Mutating a nanobody against a pyridoxamine 5'-phosphate oxidase domain protein

The target was a pyridoxamine 5'-phosphate oxidase N-terminal domain-containing protein from Actinomycetes.

Target sequence: MTPEEARDRFTAARVARLATVSADGVPHLVPVTFAVRGDVVVFAVDHKPKSTTALRRLRNIESNPAVCFLADGYAEDWSRLWWARADGVARVEPPGAEPVAWLVAKYEQYAQRPPEHAVVVTDVHTWSGWAGS

Starting nanobody, numbered sequentially along the chain: QLQLVESGGGLVQPGGSLRLSCEASGFSVSTHAMYWYRQAPGKQRELVAFIAIRGITIYADSVKGRFTISRDNAKNTVYLQMNSLRPEDTAIYYCVTIDIGETSIEVYWGKGTPVTVSS

A model of the two together, with the target as the first chain:
Amino acid sequence: MTPEEARDRFTAARVARLATVSADGVPHLVPVTFAVRGDVVVFAVDHKPKSTTALRRLRNIESNPAVCFLADGYAEDWSRLWWARADGVARVEPPGAEPVAWLVAKYEQYAQRPPEHAVVVTDVHTWSGWAGS
Amino acid sequence: QLQLVESGGGLVQPGGSLRLSCEASGFSVSTHAMYWYRQAPGKQRELVAFIAIRGITIYADSVKGRFTISRDNAKNTVYLQMNSLRPEDTAIYYCVTIDIGETSIEVYWGKGTPVTVSS
């Protein structure tokens, strides 16, 4: 799979798995909804006070901004299996940036209730992927 | 109270240099990621530079190779060294941090320091 094919498949996916690493080297993996523009991946942080997991990834990113996103497709016909990965450098940004508009365009849920707390912006330096054939 | 106070802005000719400072109080710059944003007249605020807690830096493409973010933990201060300035760099520059707690996120903006690059 070429880098361009990996980006296209990743972009079309509705959910990815975000990997971050704590200051102590402990991995953390959670699902995210996201949007892509060029080599930039964004996701919103809904920090309603109910989960420390949502804020753990932000503290990880502040400490070590290296992140990885994985999207994949499973089918019983294994010739149709695929995954696409984005490796990049992330940062937490204040709300109201254009990244919020990109999420609103992709998800009706965000169009009805826009993110208002923070967004995470990742500059992707490597797109990679694999497909069964 | 967490506070951020920018200084060092002013009028400079194209090709010139400025060093912006951001003095923090109420927290340590060593325990927070620190940001420089700018807002040109009629434009939205945009990220200029970012420094992570562990020192990794990120720059907007428009300033790469010309601007350098750094910090001095002893002075509790973050700097933006701006070289080879262009008229397009004219903006109000803001120091920013995000305080990420166990259950809440708080965003703090400085008042801003204006930079004008013109002949």

Every structure here was predicted, and every binding outcome was computed from those structures rather than measured.

Candidate 1. Applied to the starting nanobody, the first baseline, I56V/G101F was predicted to be detrimental to binding. In CDR2, Ile56 had rested against the target's Pro65, while in CDR3 the backbone of Gly101 hydrogen-bonded to target Arg59. The variant could not be placed reliably. Valine may have shortened the reach to the proline, or phenylalanine may have strained a loop that relied on glycine's flexibility.

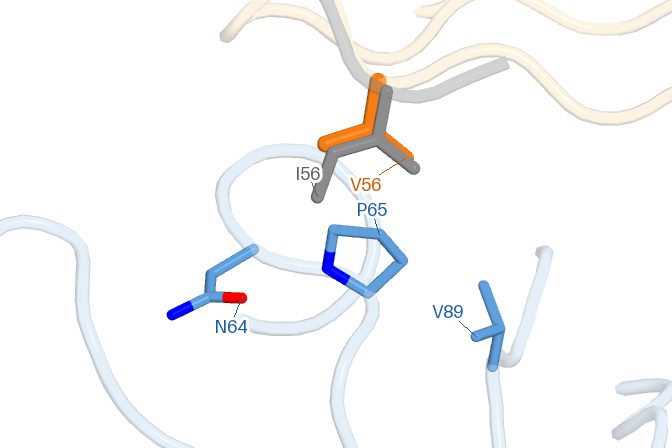
I56V, with the old side chain in gray, the new one in orange, and target residues Asn64, Pro65 and Val89 in blue. Throughout, dashed lines are the polar contacts of just the one model drawn; the description keeps to bonds found in a majority of the models.

Candidate 2. With A33T, predicted binding went down. Ala33 in CDR1 had sat against the target's Glu62, and the threonine version gave no dependable model of the complex. Threonine branches close to the backbone, so it may have crowded a space suited to a single methyl group.

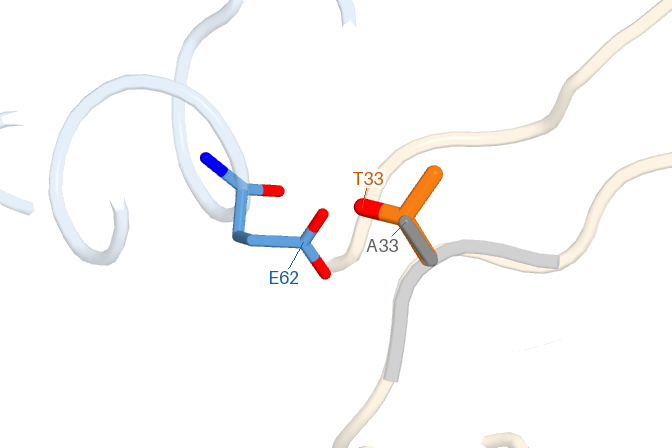
A33T beside target residue Glu62.

Candidate 3. The I58K variant was predicted to bind about as well as the baseline and was not kept. This CDR2 position traded packing against target Val89 for a salt bridge to target Asp123. The lysine also lay against the target's Arg91, where repulsion between positive charges may have offset the gain. Elsewhere, the binder lost some packing at Ala52 and Ile53, and its Ile105 shifted contacts.

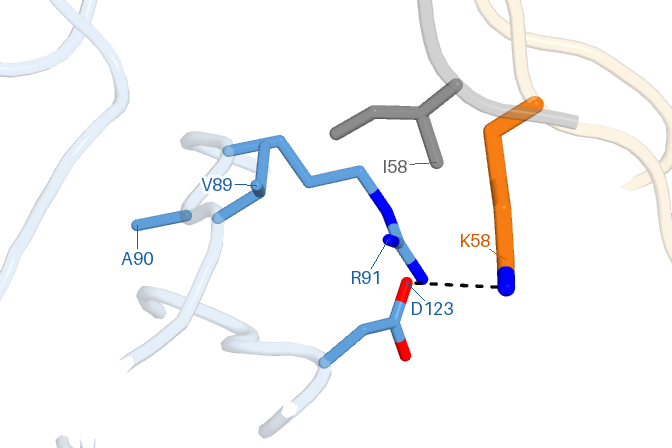
I58K among target residues Val89, Ala90, Arg91 and Asp123.

Candidate 4. Checked in silico, T103N/S104G looked like a wash, and the baseline stayed. Both CDR3 residues had only grazed the target's His47 and Leu55, and their replacements brushed its Lys48 and Pro49, respectively. Their peripheral location may explain the indifference, although binder Gly101 lost its hydrogen bond and binder Ile105 came away from target Leu55.

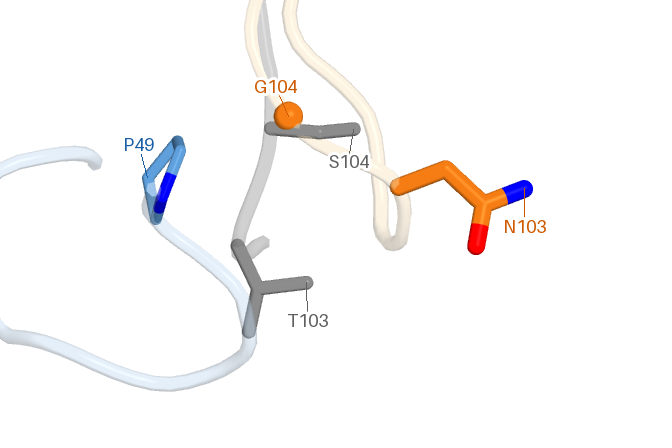
T103N/S104G near target Pro49, with the old binder laid onto the new pose.

Candidate 5. I58H/V107T was predicted to be highly beneficial and became the baseline. The binder's His58 kept the packing against target Val89 and added packing and a hydrogen bond with target Asp123, a plausible fit for a compact ring with polar nitrogens. Thr107 in CDR3 lay on target Pro94, as valine had. Framework Tyr37 gained a hydrogen bond to target Glu93, while binder Tyr35 let go of target Val92. Neither mutation was tried alone, so the credit belonged to the pair.

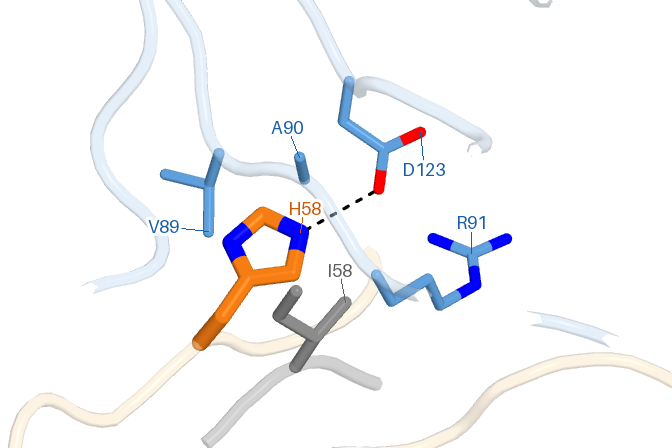
I58H with target residues Val89, Ala90, Arg91 and Asp123.

Candidate 6. Modelled binding went down with Y35V/T103L. Tyr35 in CDR1 had leaned on the target's Arg91, whereas the shorter valine made no consistent contact. The binder's Leu103 only skimmed target Pro49, Lys50, Ser51 and Leu55. The loss of the aromatic ring seemed the likelier cause, though the two effects were not separated.

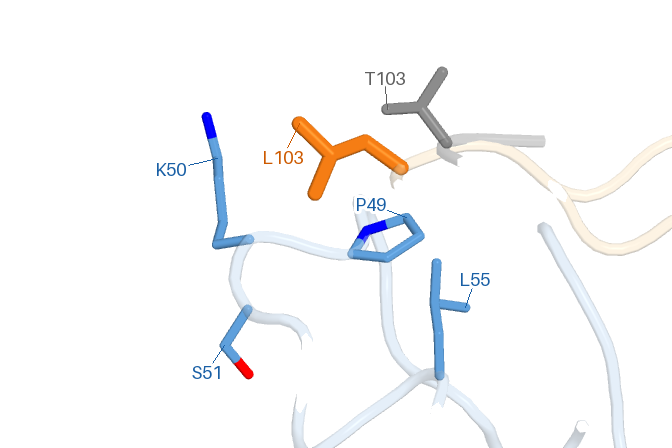
T103L near target residues Pro49, Lys50, Ser51 and Leu55.

Candidate 7. The I100D variant was predicted to bind far worse. Ile100 in CDR3 had nestled against Leu55, Leu58, Arg59 and Glu62 on a helical stretch of the target, and with aspartate no reliable pose emerged. This single mutation probably cost twice, removing hydrophobic packing against the leucines and bringing a negative charge near the glutamate.

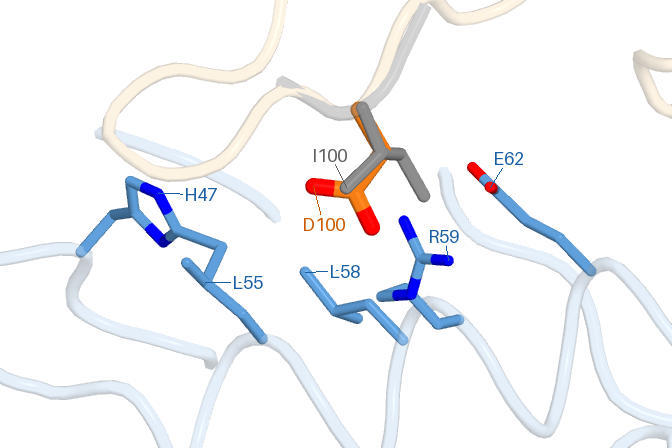
I100D with target residues His47, Leu55, Leu58, Arg59 and Glu62.

Candidate 8. In silico, F50I/I98W looked like a major downgrade. Phe50 in CDR2 had covered the target's Pro65, Val89 and Arg91, but isoleucine hardly reached that surface. In CDR3, Trp98 extended the contact from target Val92 to Glu93 and Pro94, while binder His58 lost its hydrogen bond to target Asp123. Removing bulk in one place and adding it in another may have unsettled the fit.

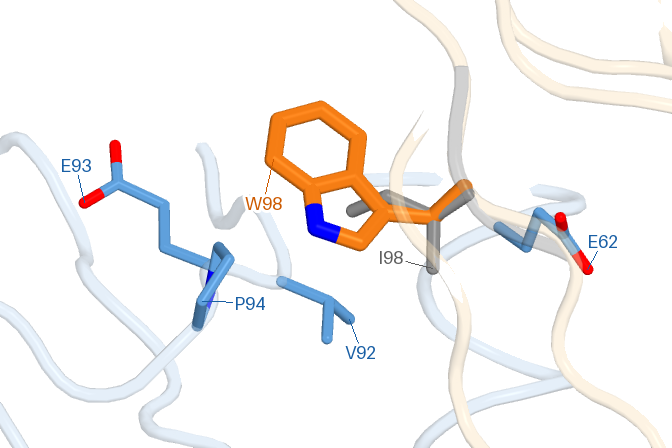
I98W with target residues Glu62, Val92, Glu93 and Pro94.

Candidate 9. Applied to the baseline, Y35F/I100T was predicted to be severely detrimental. The binder's Tyr35 had touched target Arg91 and its Ile100 the helical patch around target Leu58, but the variant had no trustworthy pose to compare. A smaller, more polar residue at position 100 echoed candidate 7, although the missing tyrosine hydroxyl could also have mattered.

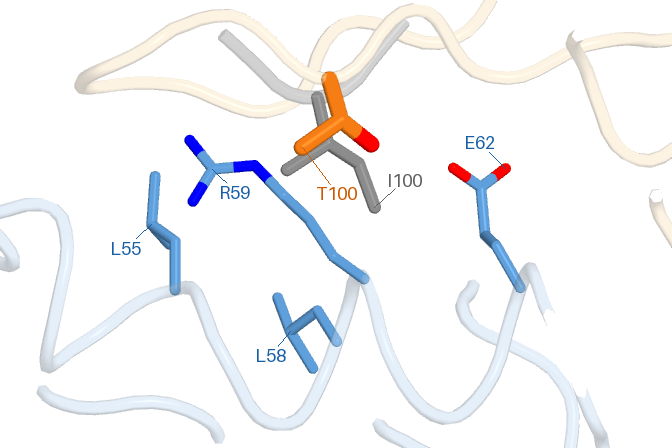
I100T laid onto the earlier design's pose, with target residues Leu55, Leu58, Arg59 and Glu62.

Candidate 10. With H58Y/I105L, computed binding fell. The binder's Tyr58 reproduced histidine's contacts, including the hydrogen bond to target Asp123. In CDR3, Leu105 kept target Ala118 but lost Leu55 and Leu58. Leucine matches isoleucine in size and branches farther out, so shape may have mattered here, though the larger ring at position 58 could have shared the blame.

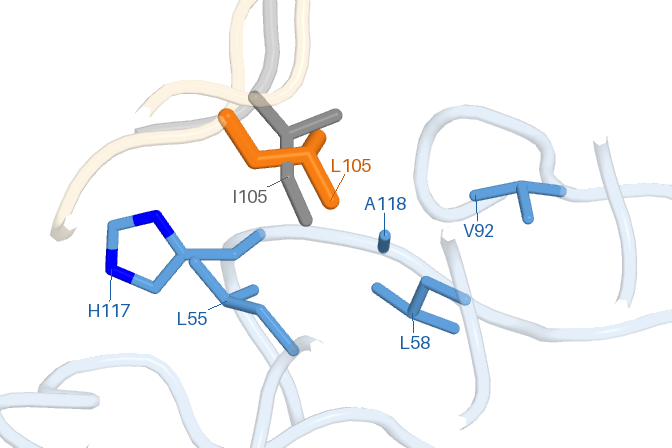
I105L among target residues Leu55, Leu58, Val92, His117 and Ala118.

Candidate 11. The H58W variant bound worse in the prediction. Tryptophan preserved the contacts with target Val89 and Asp123, hydrogen bond included, and also reached Arg91. However, the binder's Tyr37 lost both its packing and its hydrogen bond with target Glu93. The bulkier ring may have nudged the nanobody enough to spoil an interaction elsewhere.

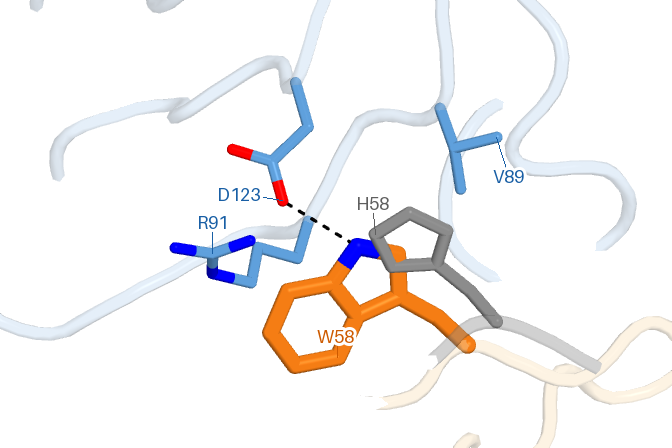
H58W with target residues Val89, Arg91 and Asp123.

Candidate 12. Checked computationally, R54K/S104G looked like an upgrade, and both mutations were carried forward. Lys54 in CDR2 did what arginine had done, hydrogen-bonding to the backbone of target Ala23 and keeping its backbone bond and packing with target Ser63. The binder's Gly104 merely grazed target Pro49, and its Ile105 lost target Leu55. These contacts did not explain the gain.

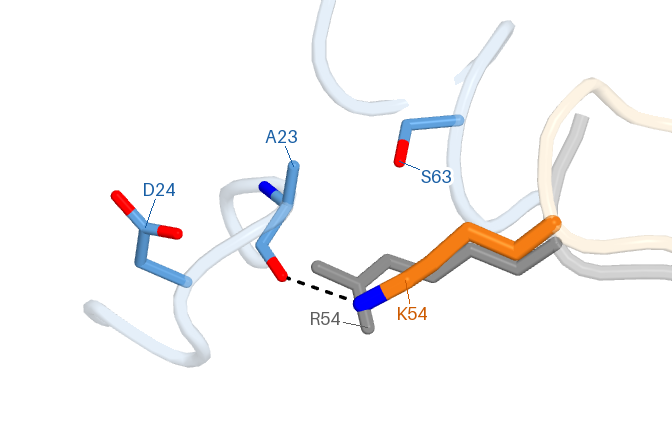
R54K beside target residues Ala23, Asp24 and Ser63.

Candidate 13. I53Y/I56T was predicted to be very harmful to binding. In CDR2, Tyr53 retained the backbone hydrogen bond to target Glu62 and the packing against Glu62 and Ser63. The binder's Thr56 stayed on target Pro65 but lost Asn64. Both mutations put hydroxyl-bearing side chains where hydrocarbon had been, which may have been costly to bury, but the contacts changed little for so large a drop.

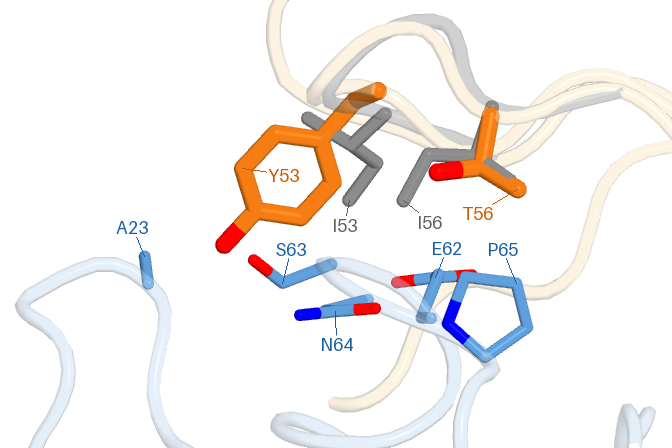
I53Y/I56T with target residues Ala23, Glu62, Ser63, Asn64 and Pro65.

Candidate 14. Predicted binding dropped sharply with I53L/E102Q. The binder's Leu53 made the same contacts with target Glu62 and Ser63 as isoleucine. Glu102 in CDR3 had lightly touched target Pro49, Leu55 and Arg59, and glutamine brushed only the arginine. Altered branching or a lost attraction between opposite charges may have contributed, but the contacts offered no clear explanation.

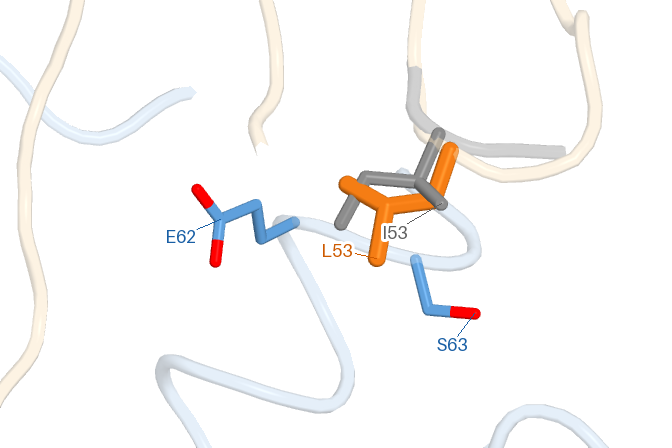
I53L against target residues Glu62 and Ser63.

Candidate 15. The I98H variant was predicted to bind better and became the baseline. The binder's Ile98 had simply packed against Val92 on a target strand. Histidine kept that contact and added a hydrogen bond to the valine's backbone, something an isoleucine side chain cannot do. That bond plausibly outweighed the loss of packing between binder Ile105 and target Leu58.

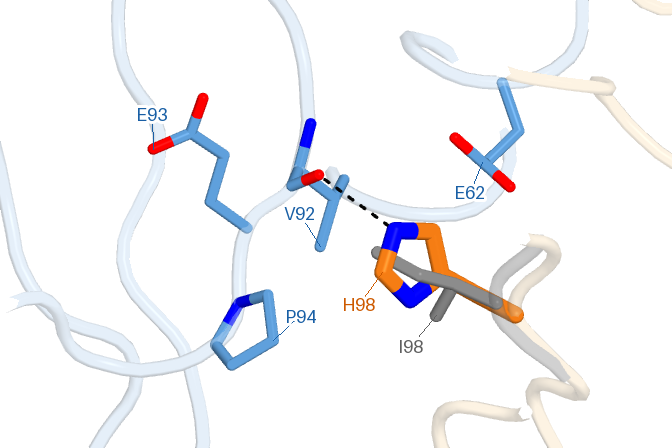
I98H with target residues Glu62, Val92, Glu93 and Pro94.

Candidate 16. In silico, Y35K/F50V looked like a steep downgrade. In this baseline, the binder's Tyr35 packed against and hydrogen-bonded to target Glu62, while its Phe50 spanned target Pro65, Val89 and Arg91. The variant could not be positioned with confidence. Lysine might in principle have paired with the glutamate, but losing both aromatic rings probably removed too much packing surface.

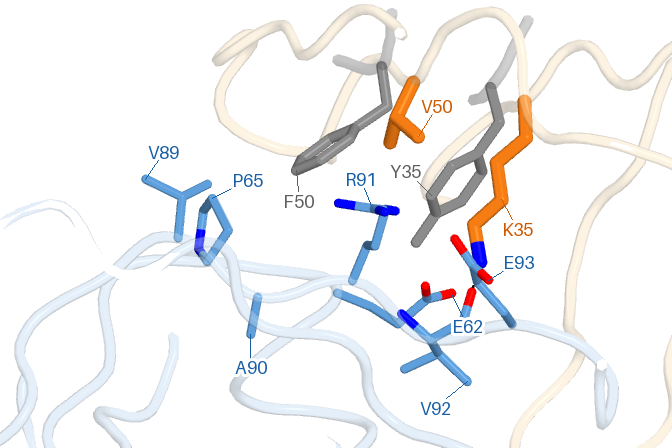
Y35K/F50V with target residues Glu62, Pro65, Val89, Ala90, Arg91, Val92 and Glu93.

Candidate 17. Applied to this binder, Y35R/G101Q was predicted to be strongly detrimental. Arg35 formed a salt bridge with target Glu62 and a hydrogen bond to the backbone of target Val92, but binder Gln101 lost glycine's backbone bond to target Arg59. Despite some new contacts elsewhere, the binder's Tyr37, Phe50 and Thr107 each gave up an interaction. As in candidate 1, replacing the glycine may have hurt, though neither candidate isolated it.

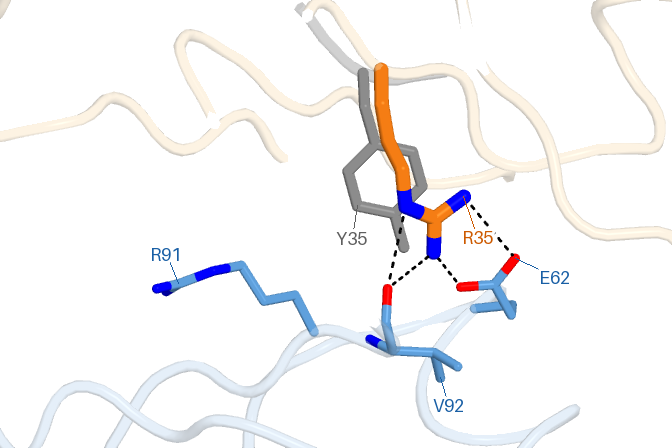
Y35R with target residues Glu62, Arg91 and Val92.

Candidate 18. With K54R/H58K, modelled binding went far down. The restored binder Arg54 matched lysine's contacts, and Lys58 stayed on target Val89 while forming a salt bridge with Asp123. Meanwhile, binder Tyr37 parted from target Glu93, as in candidate 11, and binder Phe50 lost target Val89. The salt bridge apparently could not make up for the disturbed fit, and the reversal at position 54 may have added to the cost.

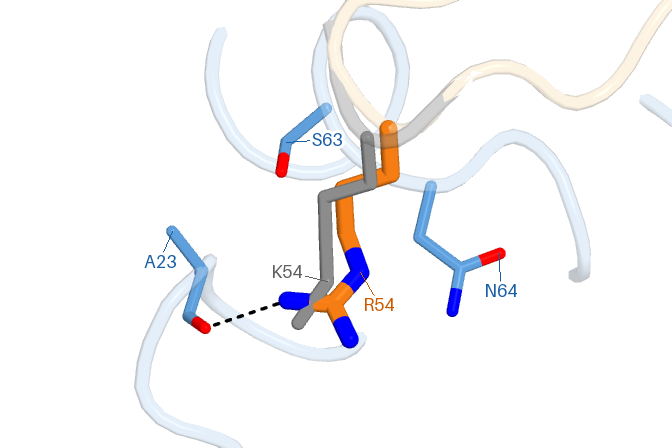
K54R beside target residues Ala23, Ser63 and Asn64.

The best design in the series was candidate 15, carrying R54K/I58H/I98H/S104G/V107T. It was predicted to bind far better than the starting nanobody, and its interface was modelled with confidence.

Final sequence: QLQLVESGGGLVQPGGSLRLSCEASGFSVSTHAMYWYRQAPGKQRELVAFIAIKGITHYADSVKGRFTISRDNAKNTVYLQMNSLRPEDTAIYYCVTHDIGETGIETYWGKGTPVTVSS

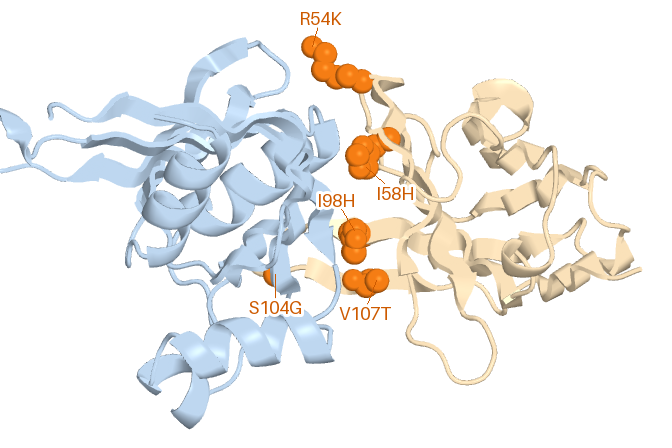
The final complex, with the target in pale blue, the binder in pale orange, and side chains that differ from the start as orange spheres.

For this target, the predictions favored a binder with closely fitted hydrophobic packing. The clearest case was the binder's Ile100, lying against target Leu55, Leu58, Arg59 and Glu62, with a small Ala33 also preferred beside that glutamate. Paired mutations gave less direct support for aromatic side chains at binder positions 35 and 50, isoleucines at 53, 56 and 105, and glycine at 101, whose backbone bonded to target Arg59.

Around that packing, the predictions favored modestly sized hydrogen-bonding partners along the target's strands: binder His58 for target Asp123, and binder His98 for the backbone of target Val92. The best design also kept framework Tyr37 on target Glu93, Lys54 by target Ala23 and Ser63, and Thr107 on target Pro94, though the last two were never assessed alone. The changes to avoid, by these predictions, were a short polar or acidic residue at binder position 100, extra bulk at 33 or 58, and new salt bridges that came at the expense of neighboring contacts.